Substitutions in an antibody Fv against a MoaD/ThiS family protein

The target is a MoaD/ThiS family protein from Chromatiales: MQRREPDAGEKRLTLLYFAWLAKKMRKESEQVIAPASVTDVASLLQWLGQYKRGATPLFQPERLRITVNKQFTEAFTRLQDGDEVALVPSSPSPPPTPDLI

The starting Fv, numbered sequentially along VH and along VL, is: VH: EVQLVQSGAEVKKPGESLKISCKGSGYSFTDTNISWVRQMPGKGLEWMGFIRLHGLDTNYAPSFQGQVTISADKSISTAYLQWSSLKASDTAMYYCAREDPSNKKYALDSWGQGTLVTVSS VL: DIQMTQSPSSLSASVGDRVTITCRASQSVDSTLAWYQQKPGKAPKLLIYAASKLQSGVPSRFSGSGSGTDFTLTISSLQPEDFATYYCQQNFPDLGTFGQGTKVEIK

Structure prediction before any mutation:
Amino acid sequence: MQRREPDAGEKRLTLLYFAWLAKKMRKESEQVIAPASVTDVASLLQWLGQYKRGATPLFQPERLRITVNKQFTEAFTRLQDGDEVALVPSSPSPPPTPDLI
Amino acid sequence: EVQLVQSGAEVKKPGESLKISCKGSGYSFTDTNISWVRQMPGKGLEWMGFIRLHGLDTNYAPSFQGQVTISADKSISTAYLQWSSLKASDTAMYYCAREDPSNKKYALDSWGQGTLVTVSS
Amino acid sequence: DIQMTQSPSSLSASVGDRVTITCRASQSVDSTLAWYQQKPGKAPKLLIYAASKLQSGVPSRFSGSGSGTDFTLTISSLQPEDFATYYCQQNFPDLGTFGQGTKVEIK
Repeated sequence: MQRREPDAGEKRLTLLYFAWLAKKMRKESEQVIAPASVTDVASLLQWLGQYKRGATPLFQPERLRITVNKQFTEAFTRLQDGDEVALVPSSPSPPPTPDLI
Repeated sequence: EVQLVQSGAEVKKPGESLKISCKGSGYSFTDTNISWVRQMPGKGLEWMGFIRLHGLDTNYAPSFQGQVTISADKSISTAYLQWSSLKASDTAMYYCAREDPSNKKYALDSWGQGTLVTVSS
Repeated sequence: DIQMTQSPSSLSASVGDRVTITCRASQSVDSTLAWYQQKPGKAPKLLIYAASKLQSGVPSRFSGSGSGTDFTLTISSLQPEDFATYYCQQNFPDLGTFGQGTKVEIK
């Protein structure tokens, strides 16, 4: 795990993956350093879809319910350094095999 | 035209340090990822890790974590693979290869010519 | 970690033969699987990406199929220039893993 200290605007986040998402990520949790462009739940999901290979369909807002520090949130909920973000699938089944066009 | 040009062959002794390079040209270097791949004599390909050039974050295969350092200098479109203390078992061919996330292939579509590293007494 | 197991490790074939190489992942990798060709003394070359999509400039006798855990590279009519070692690789989502390789030799 190549973890460095965050620069200005970056955030160390703990991500928790549940159900089929944990299976797809092959882990239940991880810590990431999100870039300064990740300011809220919506931008986190967009970044994760780009950051994880082939994972754009998995991180669509309509497929996930998000908690930040154990509280359910909205897409524009701000993220702070040290936050714990749980990504909980809204559906029991994963999306179809990722579209790798 | 996409090109990855690697630094020349190296002959080293155990315990010495080494930094080899991979220079990209003909594309937007910082929008891509660079992987390093080891091939020991007579053996298969082993993925060592990569660097995402946009943010300079790295991921290593478990067996290479702590054994090498992957880095880059964006200003000269160059990625590096580096050892602090070489072992004879580091004798191998080392390739750099790029992945362009924007083309959605998620594959190593361009490869450097390889750098042969020989570590012997 | 995901293990990628290729079968067979080597094979001998004649020009014109249909050749099939398989790659099995220890866990599902969906369709993020690539195939490479490597000739002695040369860097590997991408043949197939996304399990079944042909890289630009690669002859149509090469094809790929499969999803999840079981993948196949097929050469429909082997040519003299196809004698090489072939590798599968997966990259989903964070780490890459190569199969051990399949050497295709002339009979």

All structures and binding outcomes here are computed predictions, and none has been measured in an assay.

After VL P93L, in CDR-L3, the first candidate is predicted to bind tighter than the starting design. Leucine keeps the proline's contact with target M25 and its backbone hydrogen bond with target R53. Its backbone also makes a further bond to R53, as does that of VL L95, although VL F92 loses contact with that arginine. Replacing the rigid proline may let the loop settle around R53 while keeping a nonpolar side chain there. This candidate becomes the reference, the design on which later candidates are built and against which they are judged.

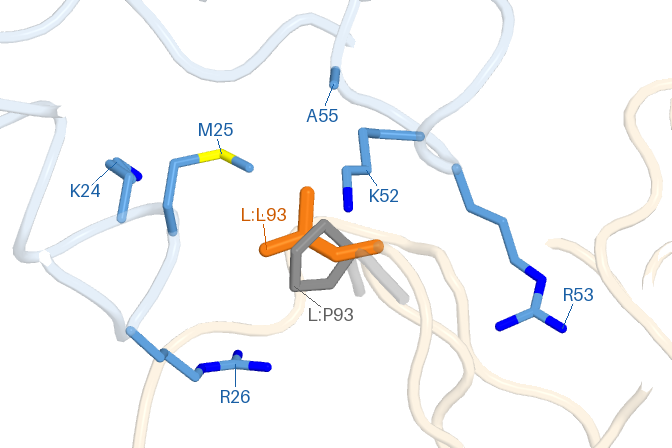
VL P93L near target M25 and R53, with the old side chain gray, the new one orange and target residues blue. Only one of the repeated predictions is pictured each time, with dashes for its possible hydrogen bonds; the description keeps to bonds found in a majority of the models.

For VL D30Y, in CDR-L1, the predicted affinity improves on the reference. The aspartate touches only target T97, whereas tyrosine lies against P57, L58, P95 and T97 and hydrogen-bonds to the P95 backbone. An aromatic ring plausibly suits this proline-rich, largely nonpolar patch better than a small charged group. The pose also shifts, adding hydrogen bonds from VH R52 to the target Y51 backbone and from VL S28 to target T97. The substitution is carried forward.

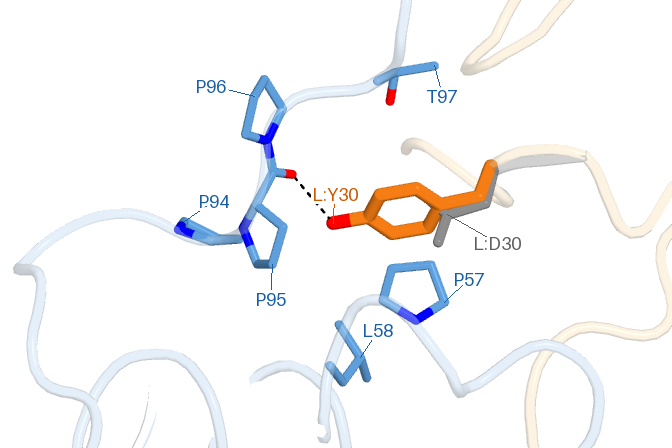
VL D30Y near target P57, L58, P95 and T97, with the old binder laid onto the new pose.

Should VH D57Y and VL Y30F be made together, recognition of the target is expected to deteriorate. In CDR-H2, VH D57 hydrogen-bonds to target Y51, which the tyrosine merely grazes. VL F30 keeps much of the nonpolar contact but lacks the hydroxyl that bonds to the target P95 backbone. Either loss could be responsible, and the reference stands.

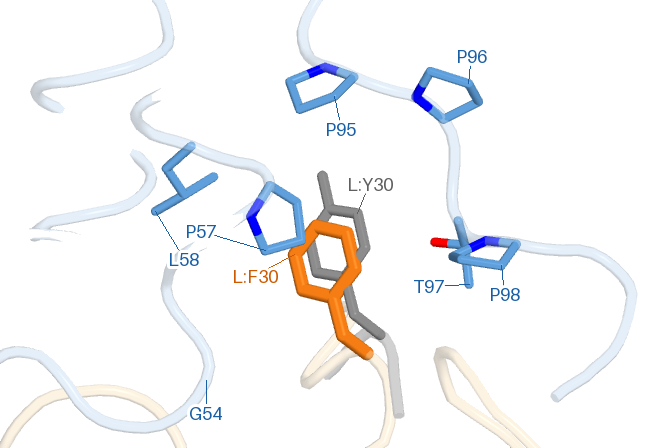
VL Y30F among target P57, L58, P95, T97 and P98.

With VH D57E, the modelled complex stays about as strong as before. Glutamate keeps both the negative charge and the hydrogen bond to target Y51, so the site seems to tolerate a slightly longer acid. The reference retains aspartate.

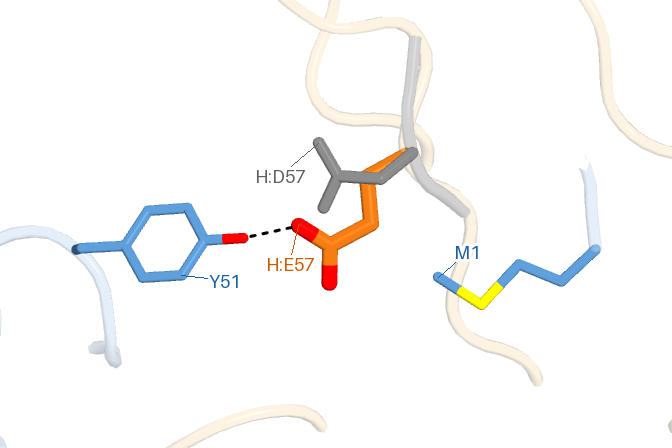
VH D57E beside target M1 and Y51.

Taken together, VH R52N and VL L93Q appear to disfavor predicted binding strongly. In the reference, VH R52 rests against target Y51 and bonds to its backbone, while VL L93 contacts target M25, A55 and L58. The candidate cannot be placed reliably on the target, so its new contacts are unknown and the damage cannot be divided between the substitutions. Both are dropped.

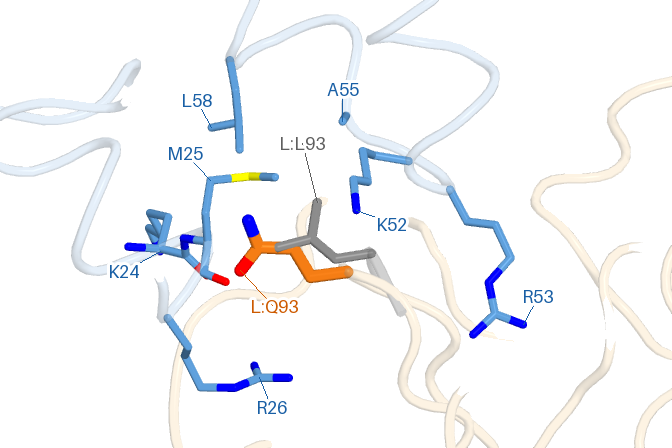
VL L93Q laid onto the reference pose near target M25, R53, A55 and L58.

After VH E99A and VL L95F, the Fv is predicted to bind far more loosely. VH E99, in CDR-H3, forms a salt bridge with target R53, and VL L95 touches target R26 while its backbone bonds to R53. Alanine cannot pair with a charge, and phenylalanine may crowd the loop, but no dependable pose emerges to test either idea. Neither is kept.

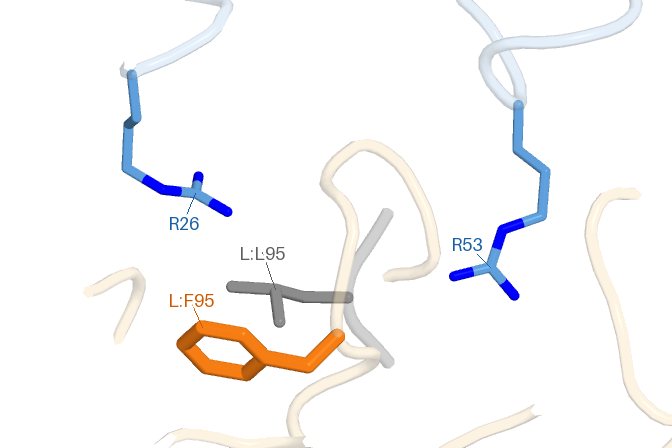
VL L95F laid onto the reference pose beside target R26 and R53.

For VH R52V, predicted affinity declines from the reference. Valine makes no lasting contact with the target, having neither the reach nor the side-chain donors that arginine uses at target Y51. The pose shifts, and VL S28 and VL S67 lose their hydrogen bonds to target T97 and P98. Arginine stays, its hold on Y51 apparently outweighing any repulsion from nearby target K52.

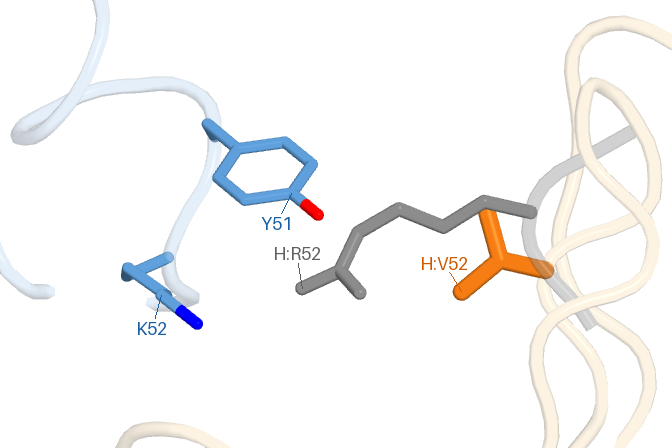
VH R52V beside target Y51 and K52.

Should VH H54Y be made, in CDR-H2, recognition is expected to improve. Histidine only brushes target R4 and E10. Tyrosine lies against target I33 and P35 and hydrogen-bonds to E10 and the I33 backbone, while its own backbone bonds to R4. The longer side chain seems to reach a strand that offers both nonpolar surface and a backbone partner. This candidate becomes the reference.

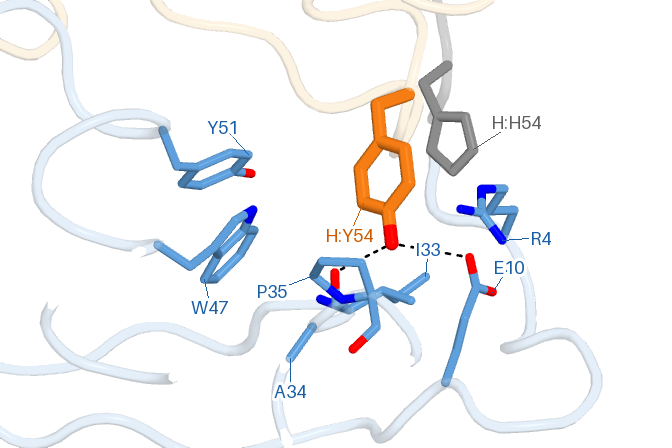
VH H54Y among target R4, E10, I33 and P35.

Owing to VH R52Y, the modelled complex weakens. Tyrosine still lies against target Y51 but gives up the hydrogen bond to its backbone. VH Y54 also loses its bond to target I33, and VL D94 its salt bridge with target K52, despite added contacts around target R53. Bulk alone apparently cannot replace the arginine, which is retained.

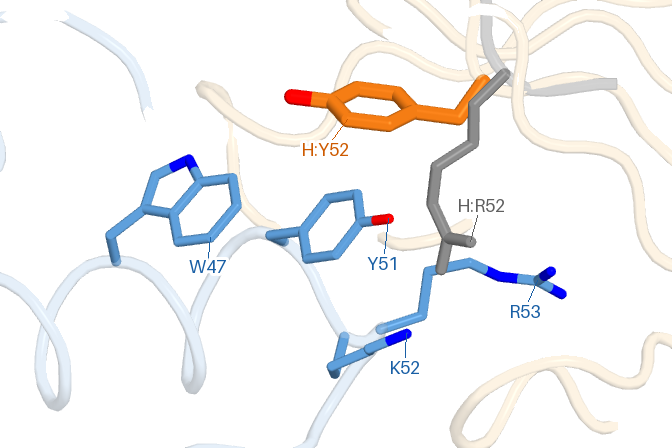
VH R52Y near target W47, Y51, K52 and R53.

Taken together, VH D57T and VL D94N appear to disfavor binding strongly in the prediction. VH T57 has no steady contact to replace the bond to target Y51. VL D94 forms salt bridges with target K27 and K52, whereas the asparagine makes a backbone bond with target K70 in a different pose. Removing negative charge opposite a basic surface may unseat the Fv, though neither substitution is isolated. The reference is unchanged.

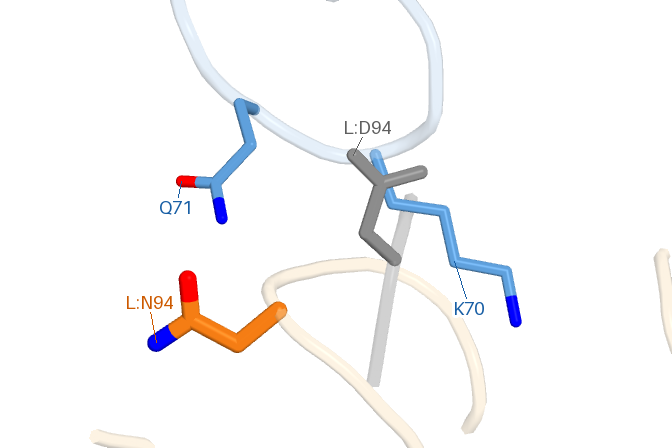
VL D94N near target K70 and Q71, with the old binder laid onto the new pose.

After VH D57F, the Fv is predicted to bind more loosely. Phenylalanine cannot make the hydrogen bond to target Y51 and only skims K27, E30 and Y51, while VH Y54 loses its backbone bond to target R4. Since glutamate is tolerated, the position seems to prefer an acid to a ring. Aspartate stays.

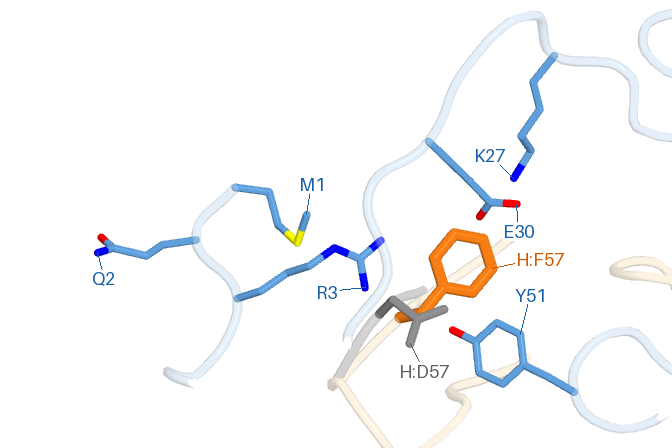
VH D57F near target K27, E30 and Y51.

For VH G55D with VL N91P, predicted affinity improves on the reference. In CDR-H2, the glycine scarcely reaches target R3 and R4, but aspartate forms a salt bridge with R3 and hydrogen-bonds to target Y51. VH D57 switches from Y51 to R3, and VH Y106 gains a bond to the target Q50 backbone. In CDR-L3, proline gives up the asparagine's backbone bond to target R53 and makes little contact. The charge pairing is a plausible explanation, but neither substitution is tested alone, and both are carried forward.

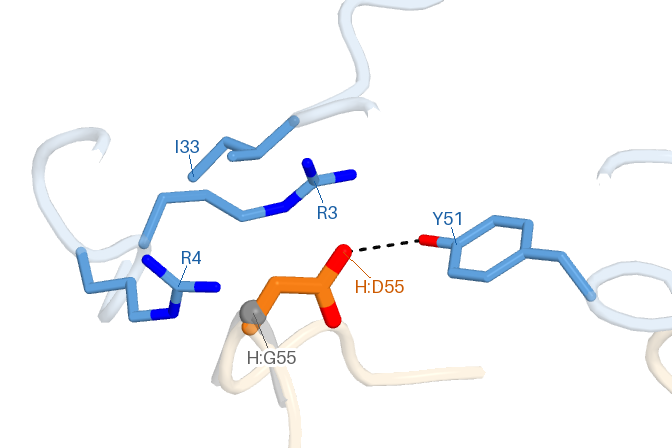
VH G55D among target R3, R4, I33 and Y51.

Should VH R52N be made alone, recognition is expected to deteriorate sharply. The shorter asparagine keeps no steady target contact, so the hold on target Y51 is gone. VH Y54 also lets go of target I33, and VH Y106 of target Q50, suggesting that the arginine helps position the surrounding VH loops. The candidate is set aside.

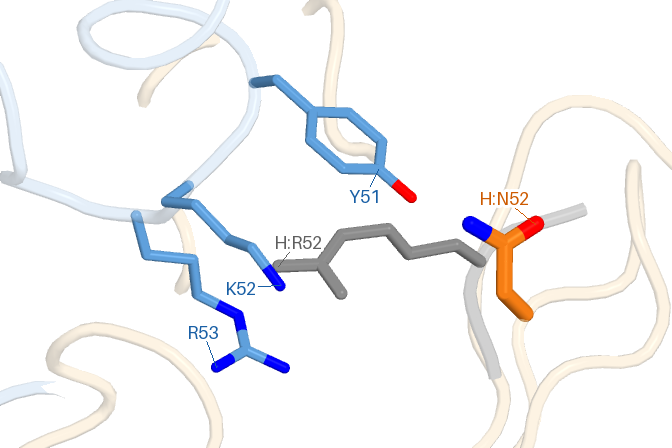
VH R52N near target Y51, K52 and R53.

Owing to VH R52V and VH Y54I together, the modelled complex weakens greatly, and no trustworthy pose is found. These side chains cannot supply the hydrogen bonds that arginine and tyrosine make to the target Y51 and I33 backbones. Valine is already unfavorable in an earlier reference, but the share due to isoleucine is unknown. Both are dropped.

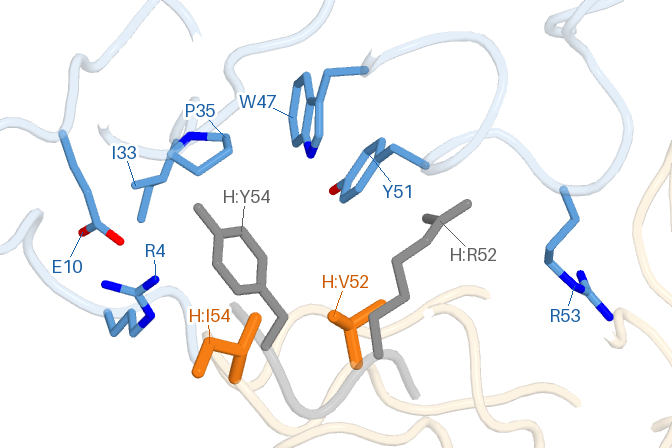
VH Y54I and VH R52V laid onto the reference pose near target R4, I33, P35 and Y51.

Taken on its own, VL L93N appears to disfavor predicted binding strongly. Leucine sits among target K24, K52, A55 and L58, with its backbone bonded to R53, while the asparagine candidate has no reliable placement. Asparagine could in principle make the same backbone bonds, so the loss of nonpolar packing is the likelier cause. That reading also fits the earlier candidate containing VL L93Q. Leucine stays.

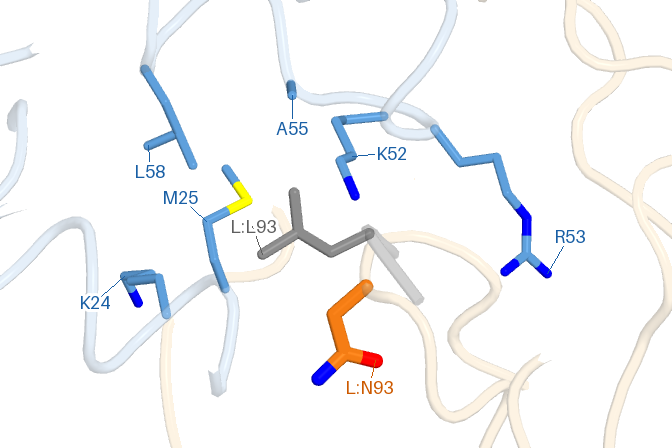
VL L93N laid onto the reference pose near target K24, K52, R53, A55 and L58.

After VH L56V, in CDR-H2, the Fv is expected to bind much as before. Leucine grazes target Q2, and valine instead touches target M1. Contact with the very end of the chain, which may be mobile, seems to matter little, and the substitution is not adopted.

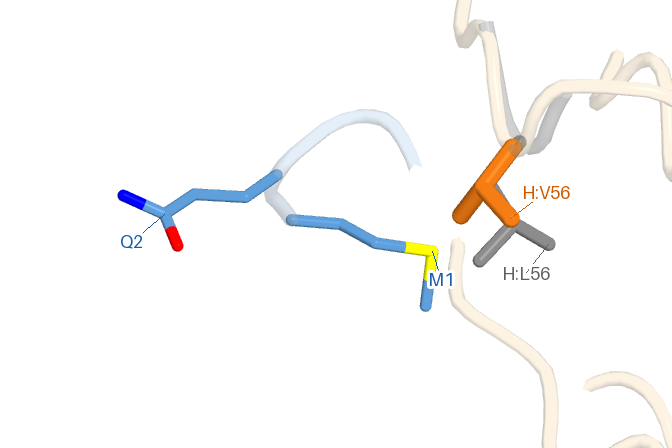
VH L56V beside target M1 and Q2.

For VL S28T, in CDR-L1, predicted affinity shows no real departure from the reference. Threonine keeps a hydroxyl and the hydrogen bond to target T97, and VL L95 loses contact with target R26 at no evident cost. Serine is retained.

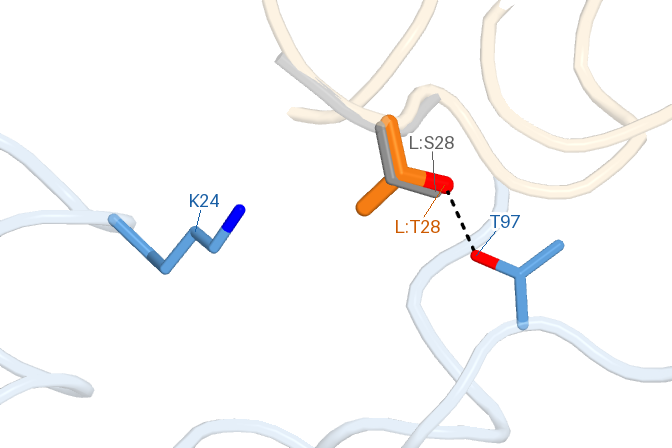
VL S28T near target K24 and T97.

The best design combines VH H54Y and G55D with VL D30Y, N91P and P93L. It has a confidently modelled interface and is predicted to bind far better than the starting Fv: VH: EVQLVQSGAEVKKPGESLKISCKGSGYSFTDTNISWVRQMPGKGLEWMGFIRLYDLDTNYAPSFQGQVTISADKSISTAYLQWSSLKASDTAMYYCAREDPSNKKYALDSWGQGTLVTVSS VL: DIQMTQSPSSLSASVGDRVTITCRASQSVYSTLAWYQQKPGKAPKLLIYAASKLQSGVPSRFSGSGSGTDFTLTISSLQPEDFATYYCQQPFLDLGTFGQGTKVEIK

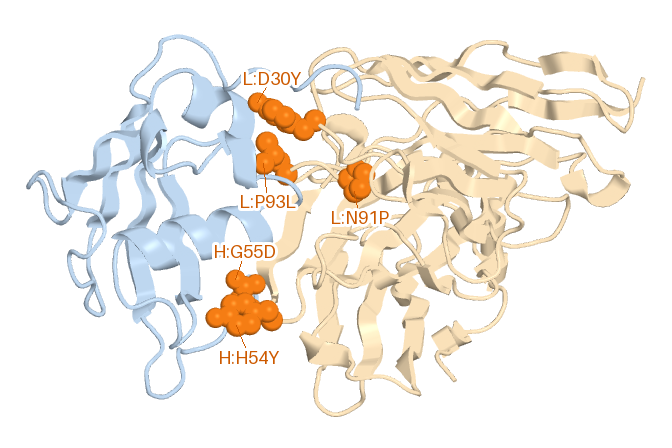
The final complex, with the target pale blue, the binder pale orange and side chains that differ from the start as orange spheres.

The predictions favor a binder that surrounds the target loop from Y51 to G54. Target R53 is held by a salt bridge from VH E99, contacts from VH F50 and Y106, and the backbones of VL L93 and L95. The clearest side-chain preferences are arginine at VH 52, long enough to lie against target Y51 and bond to its backbone, and nonpolar leucine at VL 93.

Around that center, the predictions favor tyrosines that combine packing with a hydrogen bond to the target backbone, at VH 54 for target I33 and at VL 30 for the patch around target P57, L58 and P95. Acids at VH 55 and 57 suit target R3, although VH D55 is tested only alongside VL P91. VH 56 and VL 28 tolerate conservative changes.

The predictions argue against valine, asparagine or tyrosine at VH 52, polar amides at VL 93 and aromatic rings at VH 57. Removing the charge at VH E99 or VL D94, or the hydroxyl of VL Y30, also looks risky, though that evidence comes only from paired substitutions.